# Shaping a minibinder against a Sphingobacterium DUF4296 protein

The target is a DUF4296 domain-containing protein from Sphingobacterium, and the sequence used may represent just one of its domains. Its binding site spans several helices and adjoining loops, mixing hydrophobic side chains with charged ones.

Target sequence: MTHSRLLFLTFLSIALLTACEVGKKVDRTNYDHLTIEELAKGDQLIDFSDSMLMGPIDINKLTNDDAKIAKAAVYRIYSNLELKDNQYLFRVKDAEKLHLSERVFDKYVKDIEEMNAHVRKEDEMEKLEPISSEYLNSLLK

The starting design is a helical minibinder of 80 residues: RERARELMRAMFRLWKLILSKGSEGSEEIKREFRRLYPAASSILASSPDDDDDDDDFPFFAYLYHNLRPAYFVLLGDEEE

Backbone model:
């Protein structure tokens, strides 16, 4: 019996109401006239929809606007990384300076730390790859 | 198991290939993605015999769930 799931769904509904102003208020019209490059290199706040933050992304539901936003966020994060001693380090570990919402920034910080942790394990003698300008430029297309 | 570890290493190398070449490596990236993903999907779909002391499965799941969306966002659909 999964009565905790019923309680969780009730709390999730309440949490969605309180978070609705943040997630739903991303002003997509400010992005419509920007290229991916202009968005990625600009200072507009980037936030994800709740579906882009939760779990595995369903590629079939990803709109062209969501892809633009995701590429721009990845560009800001990955261009802010340097490789030192086989670890990715943030040059600036500050969501506001990257113009990312805290939840988007925290998502990518966690992803980078997972990768760093993996290569630190003795069973994985893998070298991290420097992030190439070819990769970064691919995000801008 | 040892096959899962080999597959994880291959997926990690694919991730590195993406970071080094971006869309300029699209032919090689597409070939490796098509080669690796059926096996990766099969391993994740089978009942895991992983427990808390198996360090490989969390990173394997991380790669699987993040690499596929990144591939499609970066390179688009390549069904042809």
């Amino acid at each position: 019996m999964t009565h905790s799931r019923l309680l969780f769904l009730t709390f999730l509904s309440i949490a969605l109401l309180t978070a609705c102003e943040v997630g739903k208020k991303v002003d997509r019209t400010n992005y419509d006239h920007l290229t991916i490059e202009e968005l990625a290199k600009g200072d507009q706040l980037i936030d994800f929809s709740d579906s882009m933050l939760m779990g595995p992304i369903d590629i079939n539901k990803l709109t062209n606007d969501d892809a633009k936003i995701a590429k721009a966020a990845v560009y800001r994060i990955y261009s802010n990384l340097e490789l030192k001693d086989n670890q990715y380090l943030f040059r600036v570990k500050d969501a506001e300076k990257l113009h990312l919402s805290e939840r988007v920034f925290d998502k990518y910080v966690k992803d980078i730390e997972e990768m760093n942790a993996h290569v630190r394990k003795e069973d994985e003698m893998e070298k991290l790859e420097p992030i190439s300008s070819e990769y970064l430029n691919s995000l801008l297309k | 198991r040892e096959r899962a570890r080999e597959l994880m290493r291959a997926m990690f190398r694919l991730w590195k290939l993406i970071l080094s070449k971006g869309s300029e490596g699209s032919e090689e990236i597409k070939r490796e993605f098509r080669r690796l993903y059926p096996a990766a999907s099969s391993i994740l779909a089978s009942s895991p015999d992983d427990d808390d002391d198996d360090d490989d499965f969390p990173f394997f799941a991380y790669l699987y769930h993040n690499l596929r969306p990144a591939y499609f966002v970066l390179l688009g659909d390549e069904e042809e």

All structures and outcomes here come from computational prediction of the interface, not from measurement. Each candidate makes replacements in the current lead, initially the starting design, and is compared with it.

## S to K at position 20, Y to F at position 62, N to R at position 66

Binder S20 rests against target E129 and hydrogen-bonds through its backbone to S132. Binder Y62 packs against target D111 and bonds to its backbone, while binder N66 grazes target K107 and D111.

The modelled interface improves, and this candidate becomes the current lead. K20 keeps the serine's contacts, F62 trades the hydrogen bond for packing that extends to target E114 and M115, and R66 forms a salt bridge with target D111 despite the nearby positive K107. Broader packing and charge pairing may both contribute.

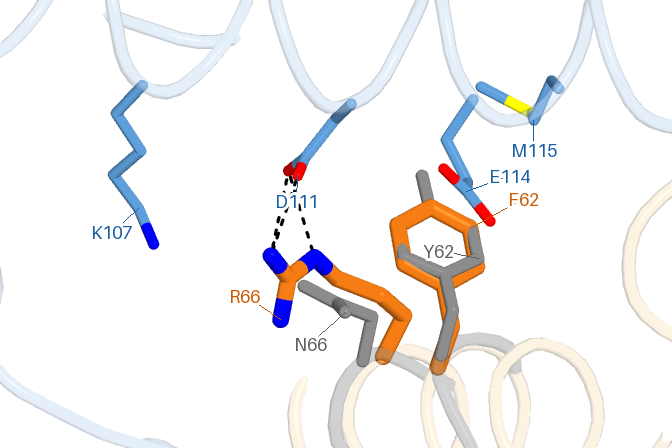
Y to F at position 62 and N to R at position 66 near target K107, D111, E114 and M115, with old side chains gray, new ones orange and target residues blue. These views use one predicted model apiece and draw its polar contacts as dashes; a bond that most other predictions lack is treated as absent in the text.

## K to R at position 16, K to F at position 21, G to D at position 22

Binder K16 hydrogen-bonds to the backbone of target K127 and lies against E129. Binder K21 and G22 only brush the region around target E134 and Y135.

Predicted affinity is much lower, and the candidate is dropped. No reliable pose emerges, leaving the cause uncertain. One possibility is that aspartate restricts a turn that needs glycine's flexibility, while bringing negative charge near target E134.

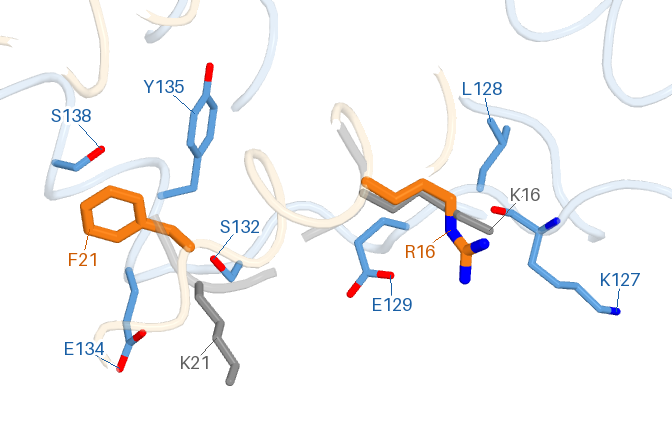
K to R at position 16 and K to F at position 21, with target K127, E129, E134 and Y135.

## K to N at position 16, K to N at position 21, R to Q at position 68

Binder K16 again contacts target K127 and E129, K21 skims target S132, E134 and Y135, and R68 leans on target I59.

The combination is computed to be unfavorable and is not kept. N16 preserves the lysine's contacts, N21 remains peripheral, and Q68 bonds to the backbone of target I57. The pose shifts, costing binder V73 its hydrogen bond to target K71 and binder L74 its contact with target Y135, which may outweigh the new packing near target I59 and L62.

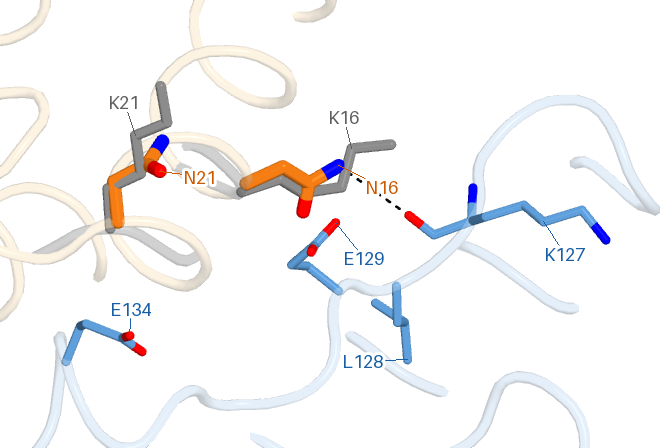
K to N at positions 16 and 21, with target K127, L128, E129 and E134.

## K to N at position 16, S to A at position 26, E to Q at position 80

Of these binder residues, only K16 has lasting contacts, with target K127 and E129.

This set is predicted to improve binding and becomes the current lead. N16 makes the same contacts, and binder F12 gains packing on target M115, though L74 leaves target Y135. A26 and Q80 stay off the target, so the source of the gain is unclear. Asparagine at position 16 alone probably does not explain the previous candidate's decline.

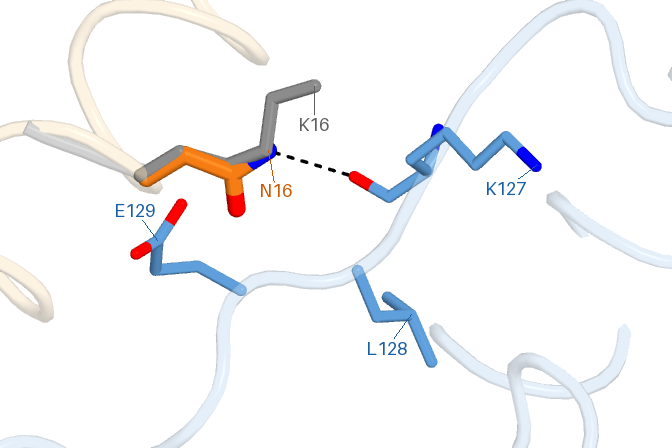
K to N at position 16, beside target K127, L128 and E129.

## F to H at position 12, L to N at position 19, L to H at position 74

Binder F12 nestles among target M115, V119 and E126 to L128. Binder L19 packs against target Y78, E129 and Y135, its backbone bonded to S132, and binder L74 touches target S138.

The modelled interface deteriorates sharply, so the current lead stands. The binder finds no dependable placement. Making three hydrophobic side chains polar at once probably removes much of the nonpolar burial that favors association.

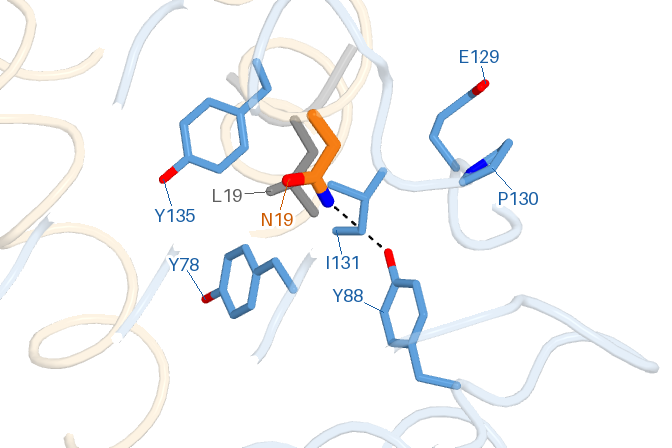
L to N at position 19, among target Y78, I131 and Y135.

## W to D at position 15, V to L at position 73

Binder W15 now only grazes target Y78 and M115. Binder V73 packs against target K71 and hydrogen-bonds to it through the backbone.

Predicted affinity is higher, and both replacements carry forward. L73 also reaches target A67 and A70, while D15 hardly meets M115. Binder R66 loses its salt bridge and settles against target M115, and binder R5 and M8 lose contacts. Leucine's reach may help, as may room freed by removing tryptophan.

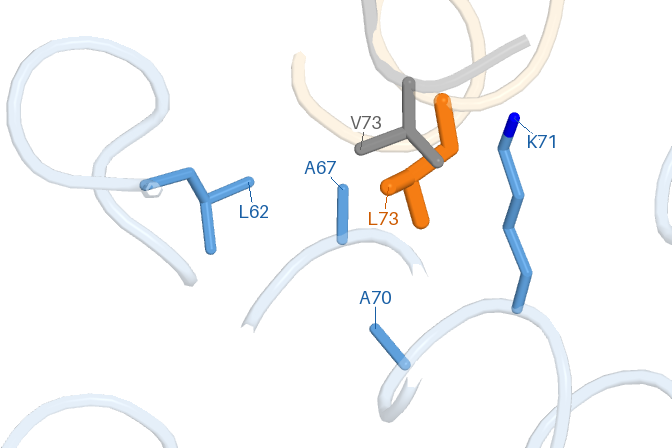
V to L at position 73, with target L62, A67, A70 and K71.

## R to Y at position 9, L to H at position 19

Binder R9 scarcely reaches target E126, whereas binder L19 sits among target Y78, E129, I131 and Y135.

The pair is computed to be strongly unfavorable and is discarded. No convincing complex forms. Position 19 is the likelier cause, since a polar ring would probably fit poorly in this largely hydrophobic pocket.

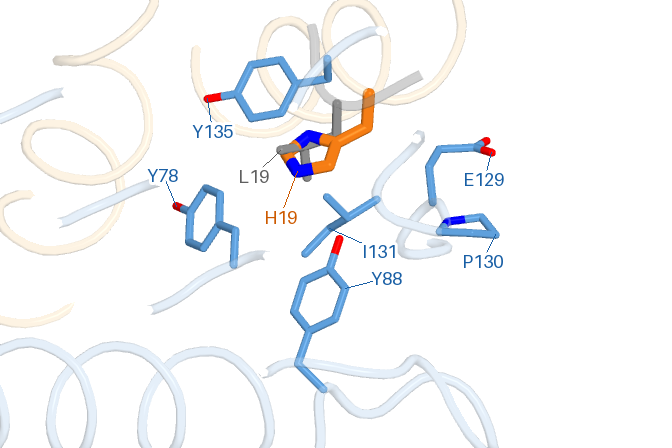
L to H at position 19, among target Y78, I131 and Y135.

## L to F at position 19, S to G at position 23, L to V at position 73

Binder L19 occupies the same pocket. Binder S23 hydrogen-bonds to target S138 through both side chain and backbone, and L73 covers target A67, A70 and K71.

These replacements are predicted to impair binding severely, and none is kept. F19 retains leucine's partners, but G23 loses the side-chain bond and V73 touches only target K71. Those losses could matter, as could crowding by the larger ring.

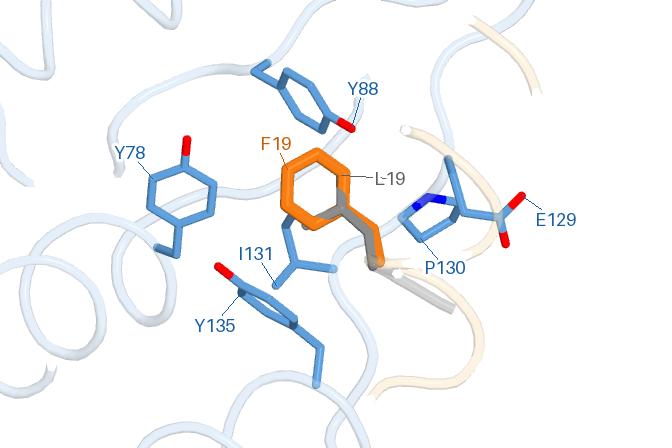
L to F at position 19, among target Y78, I131 and Y135.

## L to Q at position 19, L to N at position 63, R to L at position 66

Binder L19 again fills its pocket, and L63 lightly touches target M115. Binder R66 lies on target M115 and hydrogen-bonds to Y78.

Predicted affinity is far lower, leaving the current lead in place. The pose is too uncertain to interpret. Burying an amide at position 19 is plausibly costly, and leucine at position 66 cannot supply arginine's hydrogen bond.

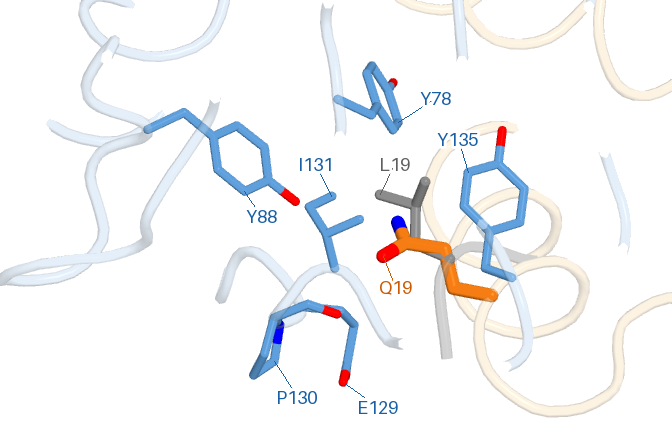
L to Q at position 19, among target Y78, I131 and Y135.

## E to R at position 6, R to Q at position 68, P to F at position 69

Binder E6 has no lasting target contact. Binder R68 rests on target I59, and P69 on target I57.

Here the modelled interface improves, giving a new current lead. F69 spreads across target I57, L62 and A70, Q68 stays on I59, and R6 remains clear of the target. Binder F72 also gains target A67. Fuller coverage of this hydrophobic patch is a likely explanation, though phenylalanine is not tested alone.

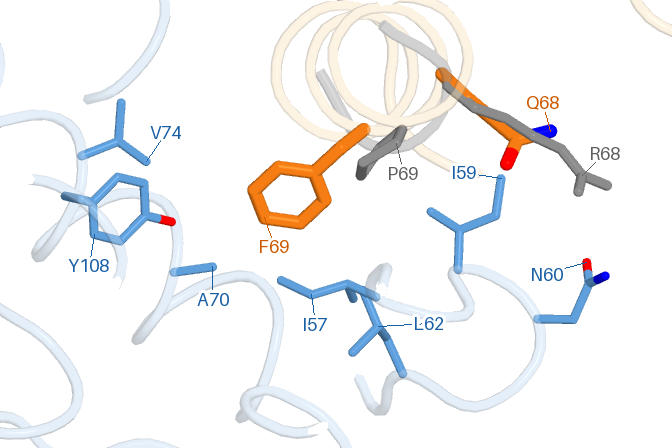
P to F at position 69 and R to Q at position 68, with target I57, I59, L62 and A70.

## K to N at position 21, H to D at position 65, G to T at position 76

Binder K21 skims target S132, E134 and Y135, H65 packs against target P56, and G76 has no steady partner.

The candidate is computed to be unfavorable and is set aside. N21 stays marginal and T76 reaches target A67, but D65 only brushes target G55 to I57. A small charged group may cover proline less well than histidine's ring.

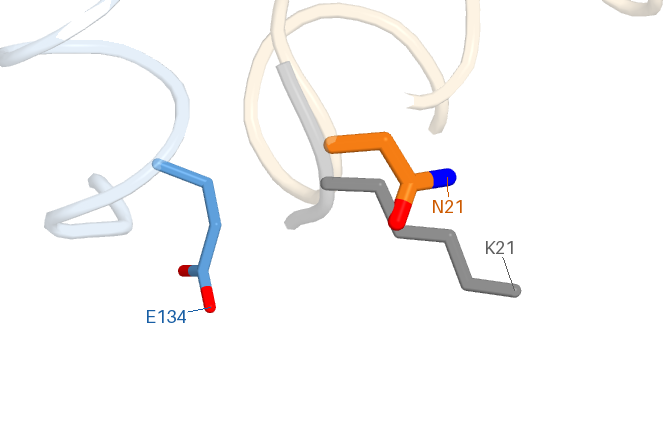
K to N at position 21, near target E134.

## F to M at position 12, F to Y at position 62, R to D at position 66

Binder F12 contacts target M115, H118, V119 and E126 to L128. Binder F62 spans target D111, E114 and M115, and R66 engages target Y78 and M115.

The modelled interface deteriorates greatly, and the current lead remains. M12 keeps only target M115 and E126, Y62 keeps only D111, and D66 loses contact. Thinner packing around target M115 probably contributes, and aspartate may be repelled by target D111.

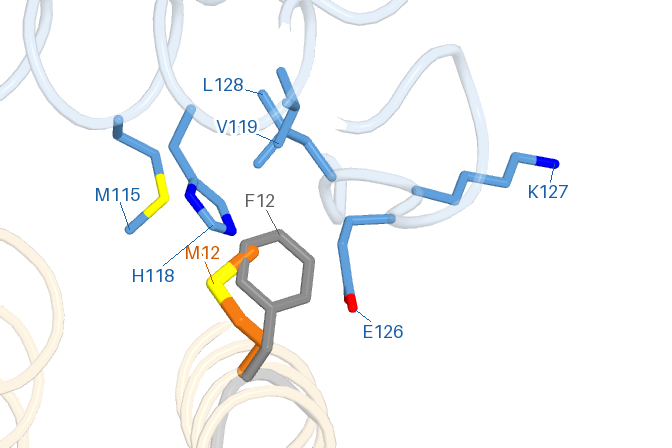
F to M at position 12, with target M115, H118, V119 and L128.

## I to V at position 29, S to A at position 41

Both residues lie in the binder's second helix, without lasting target contacts.

Predicted affinity is lower, so neither replacement is retained. The new residues also stay off the target, yet binder L74 loses target Y135 and S138. Altered packing within the binder might be responsible, but the contacts do not establish this.

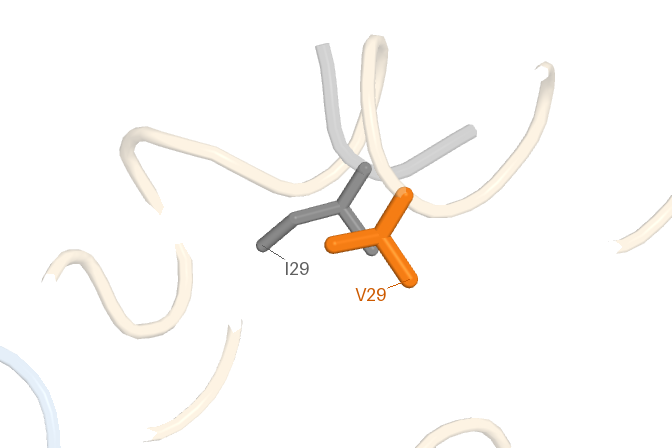
I to V at position 29, with no target residue close enough to draw.

## D to A at position 54, L to V at position 74

Binder D54 has no steady partner, while L74 packs against target Y135 and S138.

Predicted affinity is essentially unchanged, and the current lead stays. A54 makes no lasting contact and V74 keeps both partners, suggesting that a smaller hydrophobic residue suffices there.

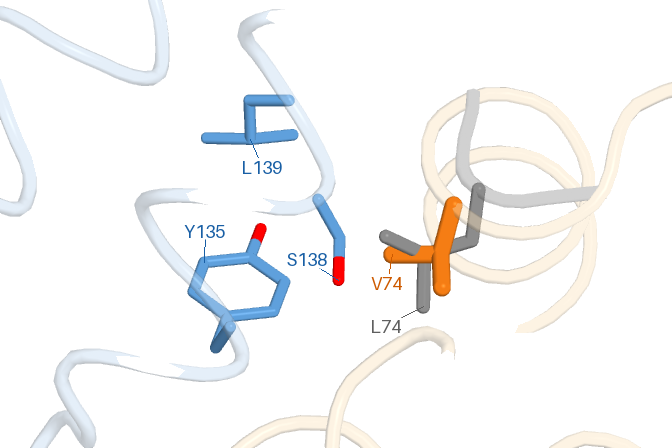
L to V at position 74, with target Y135, S138 and L139.

## D to F at position 56, F to L at position 59

Binder D56 forms a salt bridge with target K121, and binder F59 packs against target M115 and H118.

Together the replacements are predicted to impair binding and are dropped. F56 finds no partner, L59 reaches only target H118, and binder L74 loses its contacts. The missing charge pair and reduced packing probably share the cost.

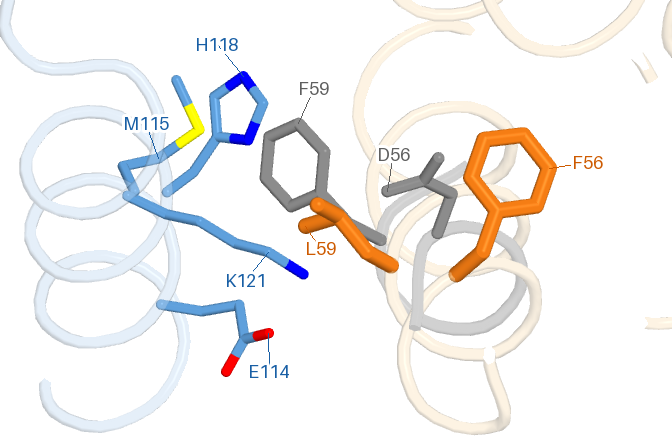
D to F at position 56 and F to L at position 59, with target M115, H118 and K121.

## E to K at position 24, F to I at position 62, L to V at position 73

Binder E24 lies against the like-charged target E134. Binder F62 covers target D111, E114 and M115, and L73 now touches only target K71.

The modelled interface holds about level, and the current lead is retained. K24 removes the like-charge pairing, I62 loses target M115, and V73 adds target A67. Binder F69 gains contacts while Q68 and F72 lose some, so the effects may cancel. Valine at position 73 thus seems unlikely to explain the earlier severe decline alone.

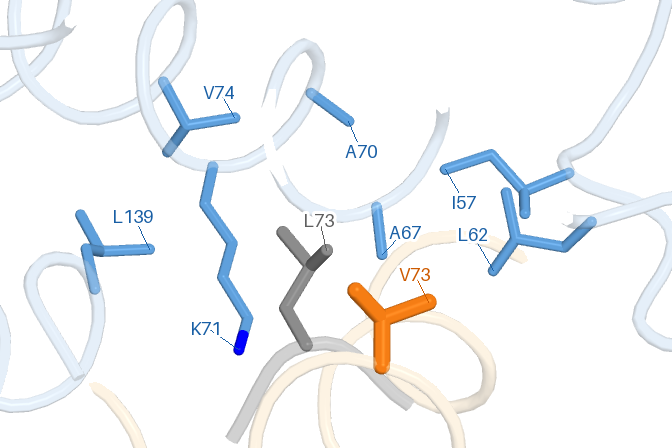
L to V at position 73, with target A67, A70 and K71.

## R to K at position 9, K to R at position 20, K to E at position 21

Binder R9 and K21 lie at the fringe, near target E126 and E134 respectively. Binder K20 packs on target E129, its backbone bonded to S132.

The set is computed to be about neutral and is not adopted. R20 adds a salt bridge with target E129, while K9 and E21 remain peripheral. The bridge may be worth little in water, or be offset by E21 approaching target E134.

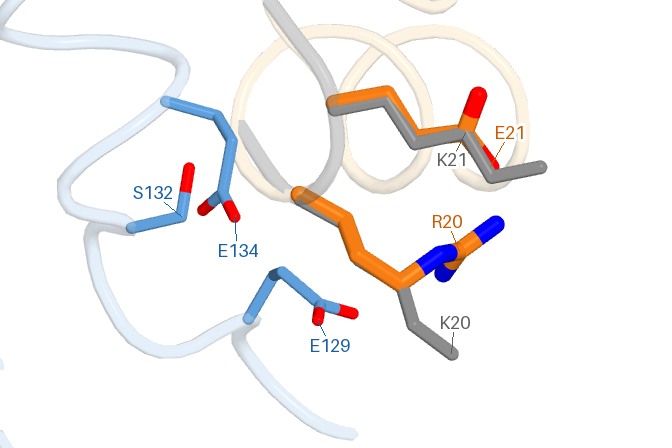
K to R at position 20 and K to E at position 21, with target E129, S132 and E134.

## What this target wants from a binder

The best design combines the four adopted sets of replacements. Its interface is confidently modelled, and its predicted affinity is much higher than at the start.

Its sequence is: RERARRLMRAMFRLDNLILKKGSEGAEEIKREFRRLYPAASSILASSPDDDDDDDDFPFFAFLYHRLQFAYFLLLGDEEQ

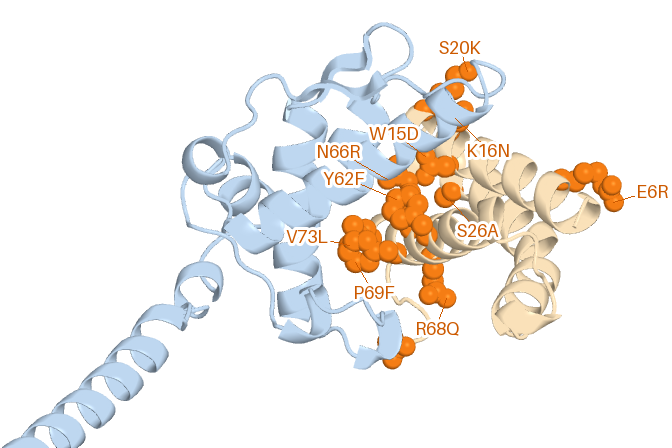
The whole final complex, with the target pale blue, the binder pale orange and side chains that differ from the start as orange spheres.

The predictions favor leucine at binder position 19, among target Y78, I131 and Y135. Every candidate that replaces it fares far worse, although each carries other changes too. They also favor phenylalanine at binder positions 12, 59 and 62 around target M115, and at 69 and 72 over the patch formed by target I57, I59 and L62. Binder positions 73 and 74 appear to accept leucine or valine.

Polar contacts frame this packing. The favored design uses binder N16 against the backbone of target K127, the backbone at 19 and 20 against target S132, and S23 against target S138. Binder D56 pairs with target K121, R66 bonds to target Y78, and H65 covers target P56.

The predictions discourage polar or bulkier residues at position 19, reduced packing around target M115, and aspartate at positions 65 or 66. An extra salt bridge at the rim brings no assured gain, and replacements away from the interface are not necessarily harmless.